# Designing a minibinder against a Bacteroidota hexapeptide transferase

The target is a transferase hexapeptide (six repeat-containing protein) from Bacteroidota.

Target sequence: MSRLIAMFKNIFQIQFKYLFHWSLVRINKNSNFHIAKGVKISNSKIFVTKGSSLSIGENTIIKNTHLYVNGNVTIGNNNIIDNGYMNSKLDFNIDGDFNLGNYNRIRSKIWLRFNGKLEIRDRNNINEETEIRCDENIFIGSYNQISYKCSIWDTNTHNIYNDAKRRELTDNFFPIFGYEFEKPRTKAVHIGDDCWISKDVAILKGVIINNSSVIGYRATLSNCEVLSNKVVVQKIENSFHDRE

Starting binder: SPYAKDYAEQAQDIIDALDEDYVVLFGFDPDAEDDEDTPSFEDQKAFFEVIFNHFLEEDADDPDFQRLLSLLQGANNPEDLREFQRVLMELALS

Folding the sequences together gives this model.
Amino acid sequence: MSRLIAMFKNIFQIQFKYLFHWSLVRINKNSNFHIAKGVKISNSKIFVTKGSSLSIGENTIIKNTHLYVNGNVTIGNNNIIDNGYMNSKLDFNIDGDFNLGNYNRIRSKIWLRFNGKLEIRDRNNINEETEIRCDENIFIGSYNQISYKCSIWDTNTHNIYNDAKRRELTDNFFPIFGYEFEKPRTKAVHIGDDCWISKDVAILKGVIINNSSVIGYRATLSNCEVLSNKVVVQKIENSFHDRE
Amino acid sequence: SPYAKDYAEQAQDIIDALDEDYVVLFGFDPDAEDDEDTPSFEDQKAFFEVIFNHFLEEDADDPDFQRLLSLLQGANNPEDLREFQRVLMELALS
């Protein structure tokens, strides 16, 4: 008997052949995996590690996405996850717990590290080139509009070491850079309901944005609270000088 | 296609997973209408060629393998490749 045909007999299960349109799903035998009716997964890769859990609710569509699950992921109903106008596939790298509610359109990169906890409730739009980095705790409520190229980070992303330590890391691990051996400094981020986060906004660690607030183009917020019903803008003063 | 490299890599990932503690699932429907997410003829053919090349020596004397290999190598258009896919699924799901 052909080893090739035996391989396809093993990986094709009639109930899944139409759910995974040109998509590879690898699920550890010691994990939990559930997909509800009406789900469509296209041009995607899903990897669920040992001891992890992935649940995807009714009619959710996942396209052009790499989803790595090392922890617990719950995706609710009627979500649309895709790469939008991007030429590269969307990355969801989950080392922690990610709960996504219903009716969300997500086109942002999502990166949980150090058993981070991310909750996104319902009816949010999060546009392309936005990056969510969660090493501790990020909460995003409902009915938010999060535009392009935003940063939503509860973490310093890296540790800031003295020069001697930085040299030691370089000397010992070259050519590997950007690898983080220990958790950076973090402080939880909270975004309420009905907020509008404009393009190129940075929401850094410790930021709390209460309901119905508008964060203006390219605002950078750090460790502060925006009360409800606020419009946050930044004033920029330019100097003009003759070119000689 | 911007995804051509991914399909050859995906084929290799399936091969590499054969001996792991993982359930591997994959699918396509040769009778479904093409959409924006359907790989090109070239990408689909490349995917299957990676897989068939891996089994060339092992399956050389298997008549079903040789039938499938002939259909794959002779595929010059999308409908040829769909016929190959139908035969593959019939043999795997029977």

All structures and binding effects described here are computed, not measured.

## Step 1: G27I/F55Q

Binder G27 makes backbone hydrogen bonds with target F20 and W22, while helix 2's F55 rests against target R3, L4 and M7. With both replaced, predicted binding is much weaker, so the starting design remains the reference. I27 bonds to W22 and S23, and Q55 reaches only L4. Lost aromatic cover or a crowded loop could be responsible.

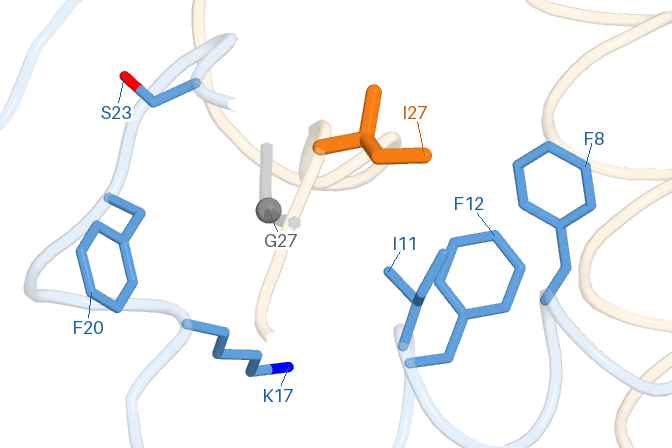
G27I beside target F20 and S23, with the old side chain gray, the new one orange and target residues blue. These views use one predicted model apiece and draw its polar contacts as dashes; some don't hold up in repeat predictions, and the text doesn't count them.

## Step 2: P39I/M89A

The binder's loop residue P39 touches target W22, and M89 in helix 4 touches target F12. Predicted affinity falls sharply, and the pair is dropped. I39 still meets W22, but A89 hardly reaches F12. Losing proline's rigidity and shortening methionine are both plausible costs.

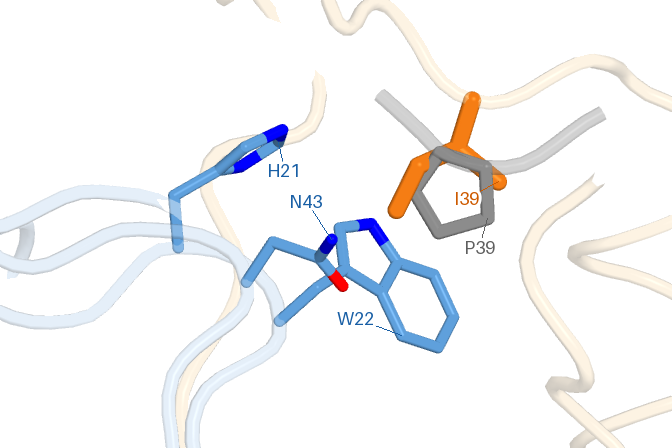
P39I with target H21, W22 and N43.

## Step 3: F52Q

F52, in binder helix 2, leans on target L4. The variant is predicted to bind far more weakly and is set aside. Q52 has no lasting target contact, suggesting that a polar amide cannot substitute for a ring against this leucine.

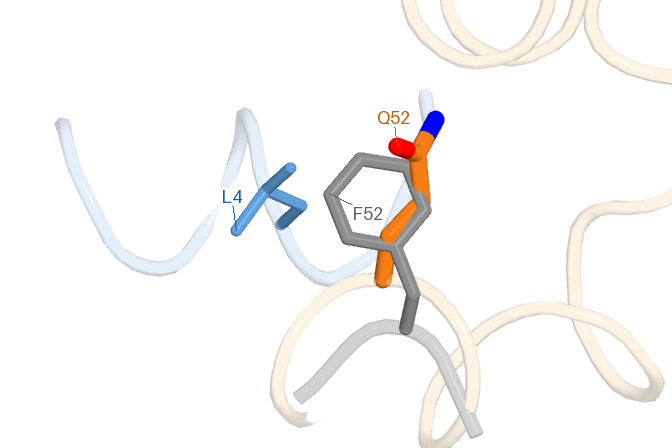
F52Q with target L4.

## Step 4: Y22V

Y22, on the binder's strand, contacts target R26, I27, N28 and F47. Predicted affinity increases, and this becomes the reference. V22 keeps all but F47, which binder D13 now touches. Valine favors extended backbones and may steady the pairing with the target's strand.

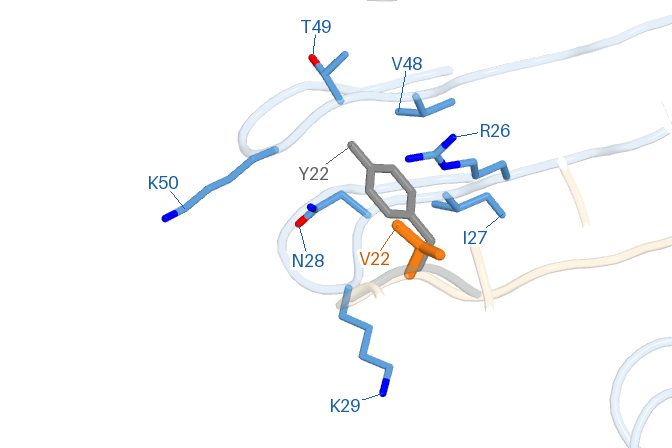
Y22V with target R26, I27, N28 and K29.

## Step 5: F48V

In binder helix 2, F48 lies against target F8 and W22. Valine here is predicted to be very harmful and is not kept. V48 holds neither partner, probably because it is too short to span this aromatic cluster.

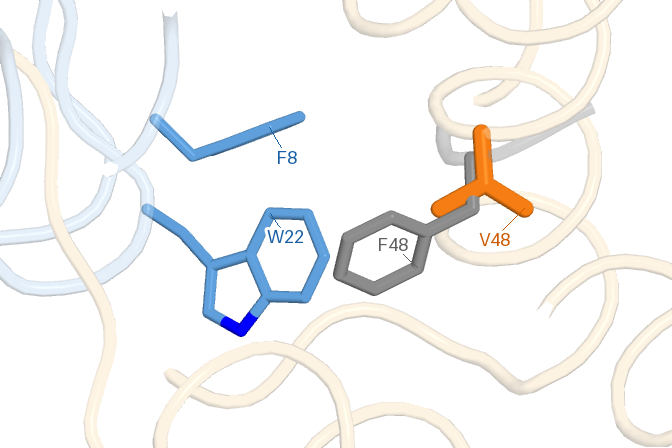
F48V with target F8 and W22.

## Step 6: G27A

Binder G27 offers target F20 and W22 only backbone hydrogen bonds. With alanine, predicted binding is stronger, and the replacement joins Y22V in the reference. A27 retains the W22 bond and trades the other for side-chain contact with target F16 and F20. A methyl group may fill a small gap while stiffening the loop.

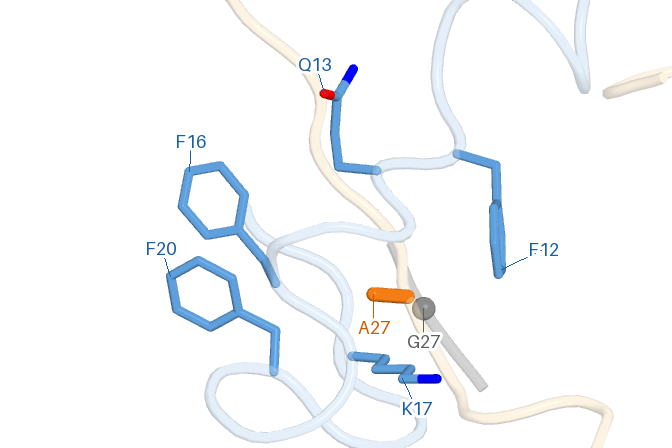
G27A with target F16, K17 and F20.

## Step 7: P39L/D62E

Binder P39 sits against target W22, and D62 touches target S2 and hydrogen-bonds to its backbone. Predicted affinity decreases steeply, leaving the reference unchanged. L39 keeps W22, while the longer E62 loses the hydrogen bond. Both variants lacking P39 fare badly, but each carries a second replacement, so proline's role remains uncertain.

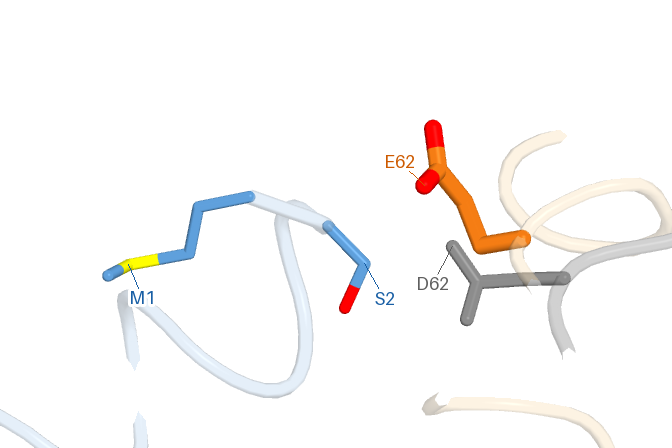
D62E with target M1 and S2.

## Step 8: E20Q/Q85S

Binder E20 forms a salt bridge with target R26, and Q85 only grazes target W22. The pair is predicted to be harmless but brings no clear gain and is not adopted. Q20 gives up the bridge and S85 leaves the interface, so neither contact appears essential.

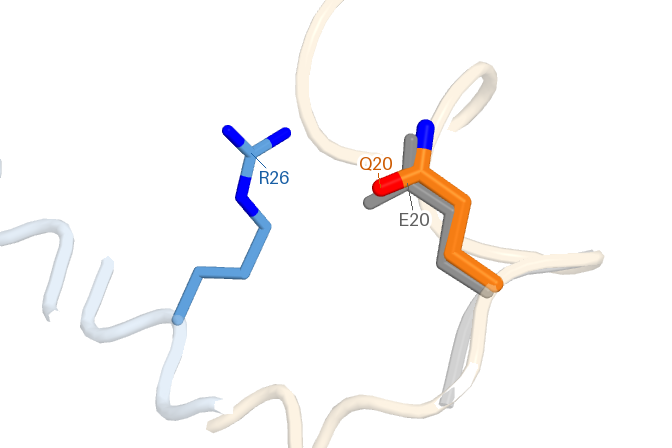
E20Q with target R26.

## Step 9: F26L

Binder F26, just beyond the strand, packs against target W22 and S23 and makes backbone bonds with target I11 and Q13. Predicted binding is much weaker, so phenylalanine stays. L26 preserves the backbone bonds but packs against I11 instead. Hydrophobicity alone seems insufficient, with the ring's shape probably needed beside W22.

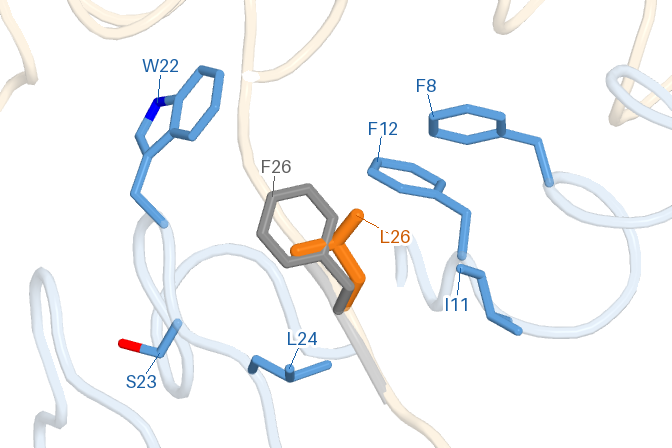
F26L with target I11, W22 and S23.

## Step 10: L25Q/F55H

The binder's strand residue L25 contacts target Q13 and V25, while F55 covers target R3, L4 and M7. This combination is predicted to bind far more weakly and is discarded. Q25 keeps its backbone bond to V25 but shifts toward target F16, and H55 retains only L4. Either added polarity could be costly beside these largely nonpolar partners.

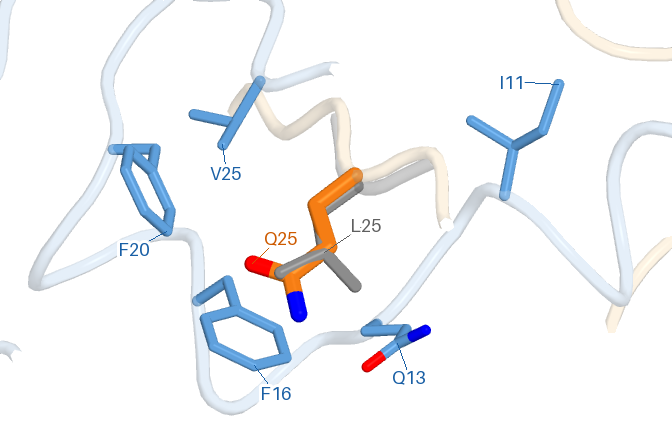
L25Q with target Q13, F16 and V25.

## Step 11: Q10V/F28V

Q10, in binder helix 1, touches target L24 and hydrogen-bonds to the backbone of target S44. Binder F28 nestles among target F8, F12 and W22. Predicted affinity falls a long way, and neither replacement is retained. V10 contacts L24 and target K45 without the hydrogen bond, while V28 reaches only W22. The thinned aromatic cluster is a likely cause, though untested alone.

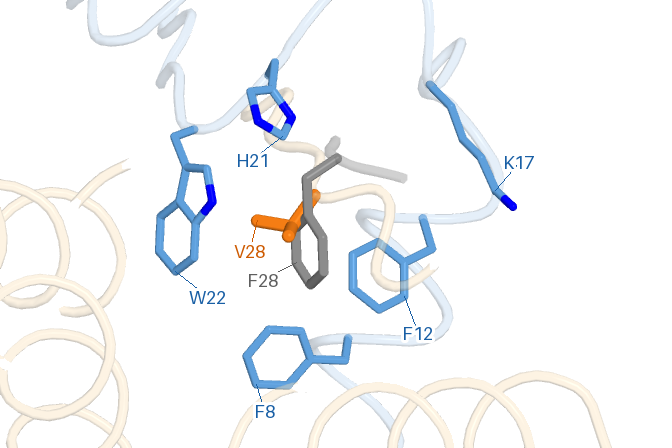
F28V with target F8, F12 and W22.

## Step 12: Y3M/D29Y

Binder Y3 hydrogen-bonds to target N83 and touches target S88 and K89, while binder D29 pairs with target K17. Predicted affinity decreases, and the reference stands. M3 merely brushes target N87, and Y29 exchanges the salt bridge for contacts with target F20 and H21. The new packing apparently does not repay the lost interactions.

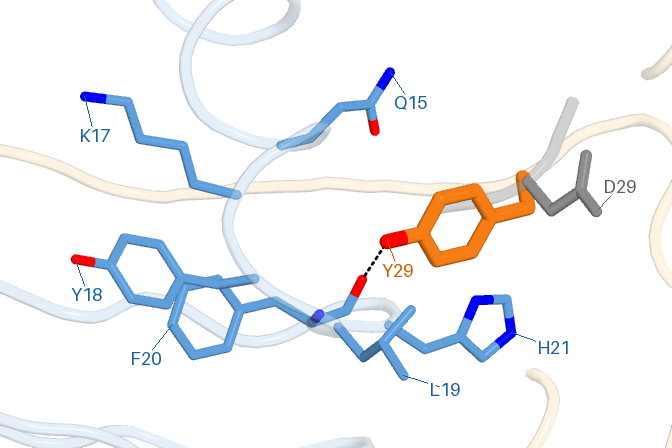
D29Y with target K17, F20 and H21.

## Step 13: L91D

L91, in binder helix 4, meets target I5. Aspartate is predicted to be harmful and is not carried forward. D91 still touches I5, so the cost probably comes from placing a charge against a hydrocarbon side chain.

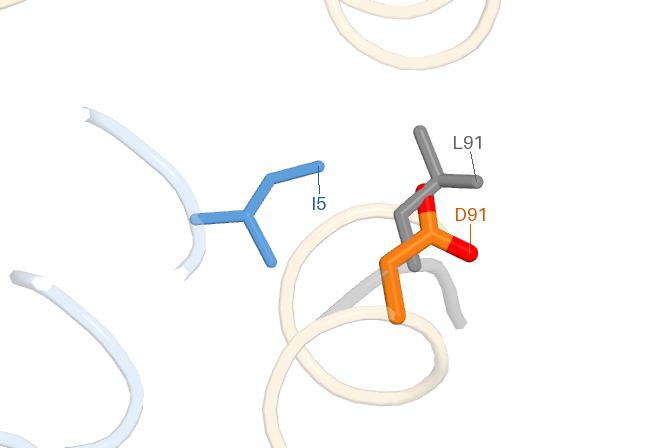
L91D with target I5.

## Step 14: Q10M/M89V

Binder Q10 contacts target L24 and the S44 backbone, and M89 lies against target F8 and F12. The variant is predicted to bind more tightly, and both replacements enter the reference. M10 loses the hydrogen bond but packs against L24 and target K45, while V89 keeps F12. Methionine may suit leucine and lysine's aliphatic stem, but the credit cannot be divided.

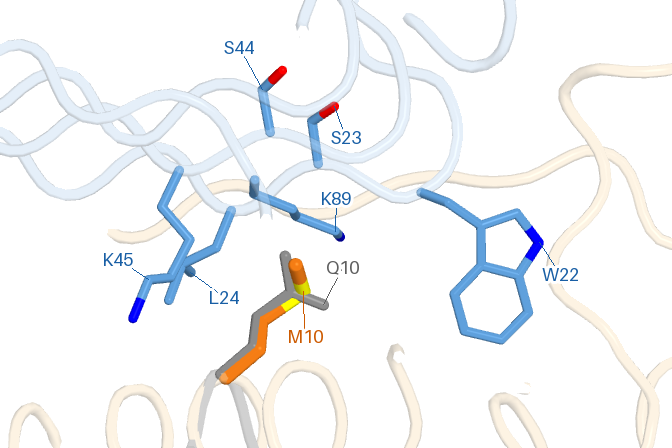
Q10M with target L24, S44 and K45.

## Step 15: A17E/F26A

Binder A17 touches target R26, while F26 packs against target W22 and S23 and bonds to the backbone of target I11 and Q13. Predicted binding is far weaker, and the pair is rejected. E17 gains a salt bridge to R26 as binder E20 loses its own, and A26 scarcely reaches the target. Given F26L, the missing ring is the likelier cause.

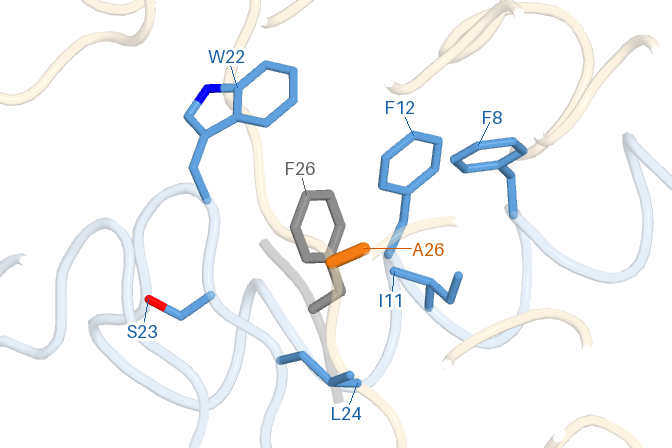
F26A with target I11, W22 and S23.

## Step 16: D6N

D6, in binder helix 1, hydrogen-bonds to target H66 and forms a salt bridge with target K89. Predicted affinity is essentially unchanged, and the reference keeps aspartate. N6 loses both interactions but still touches K89, suggesting they contribute little.

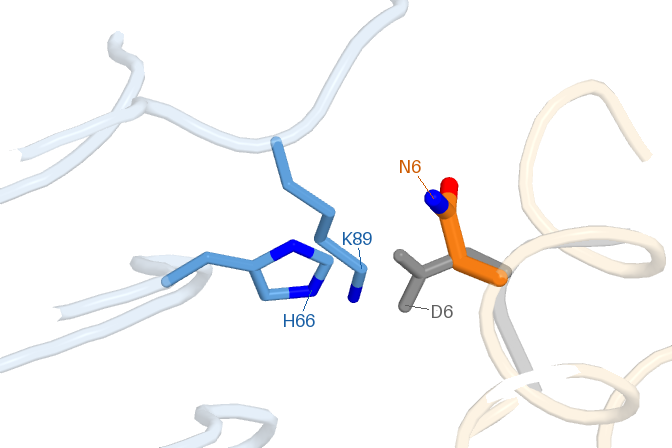
D6N with target H66 and K89.

## What the target wants

The best design carries Q10M/Y22V/G27A/M89V and is predicted to bind much more tightly than the start, with a confidently modelled interface.

Final binder: SPYAKDYAEMAQDIIDALDEDVVVLFAFDPDAEDDEDTPSFEDQKAFFEVIFNHFLEEDADDPDFQRLLSLLQGANNPEDLREFQRVLVELALS

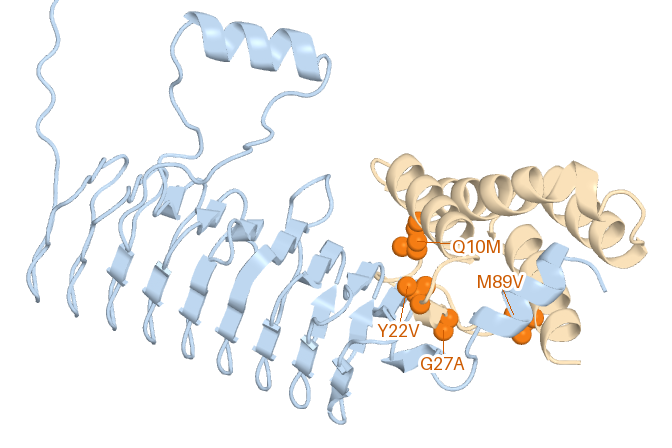
The whole final complex, with the target pale blue, the binder pale orange and the changed side chains as orange spheres.

The predictions favor broad nonpolar cover of the target's N-terminal region. Binder F26 and F48 beside target W22, and F52 against target L4, have the clearest support, since single replacements of these rings are very costly. Binder L91 prefers to stay nonpolar against target I5. Paired replacements suggest, less firmly, keeping binder L25, F28, P39 and F55.

Along the strand and following loop, the predictions favor compact side chains at two binder positions: valine at 22, beside target R26 to N28, and alanine at 27, against target F20. Methionine at 10 and valine at 89 are favored as a pair.

The salt bridges from binder D6 and E20 appear dispensable, whereas Y3 and D29 are better not replaced together. Above all, the predictions argue against shrinking the aromatic anchors or putting polar groups against target L4 and I5.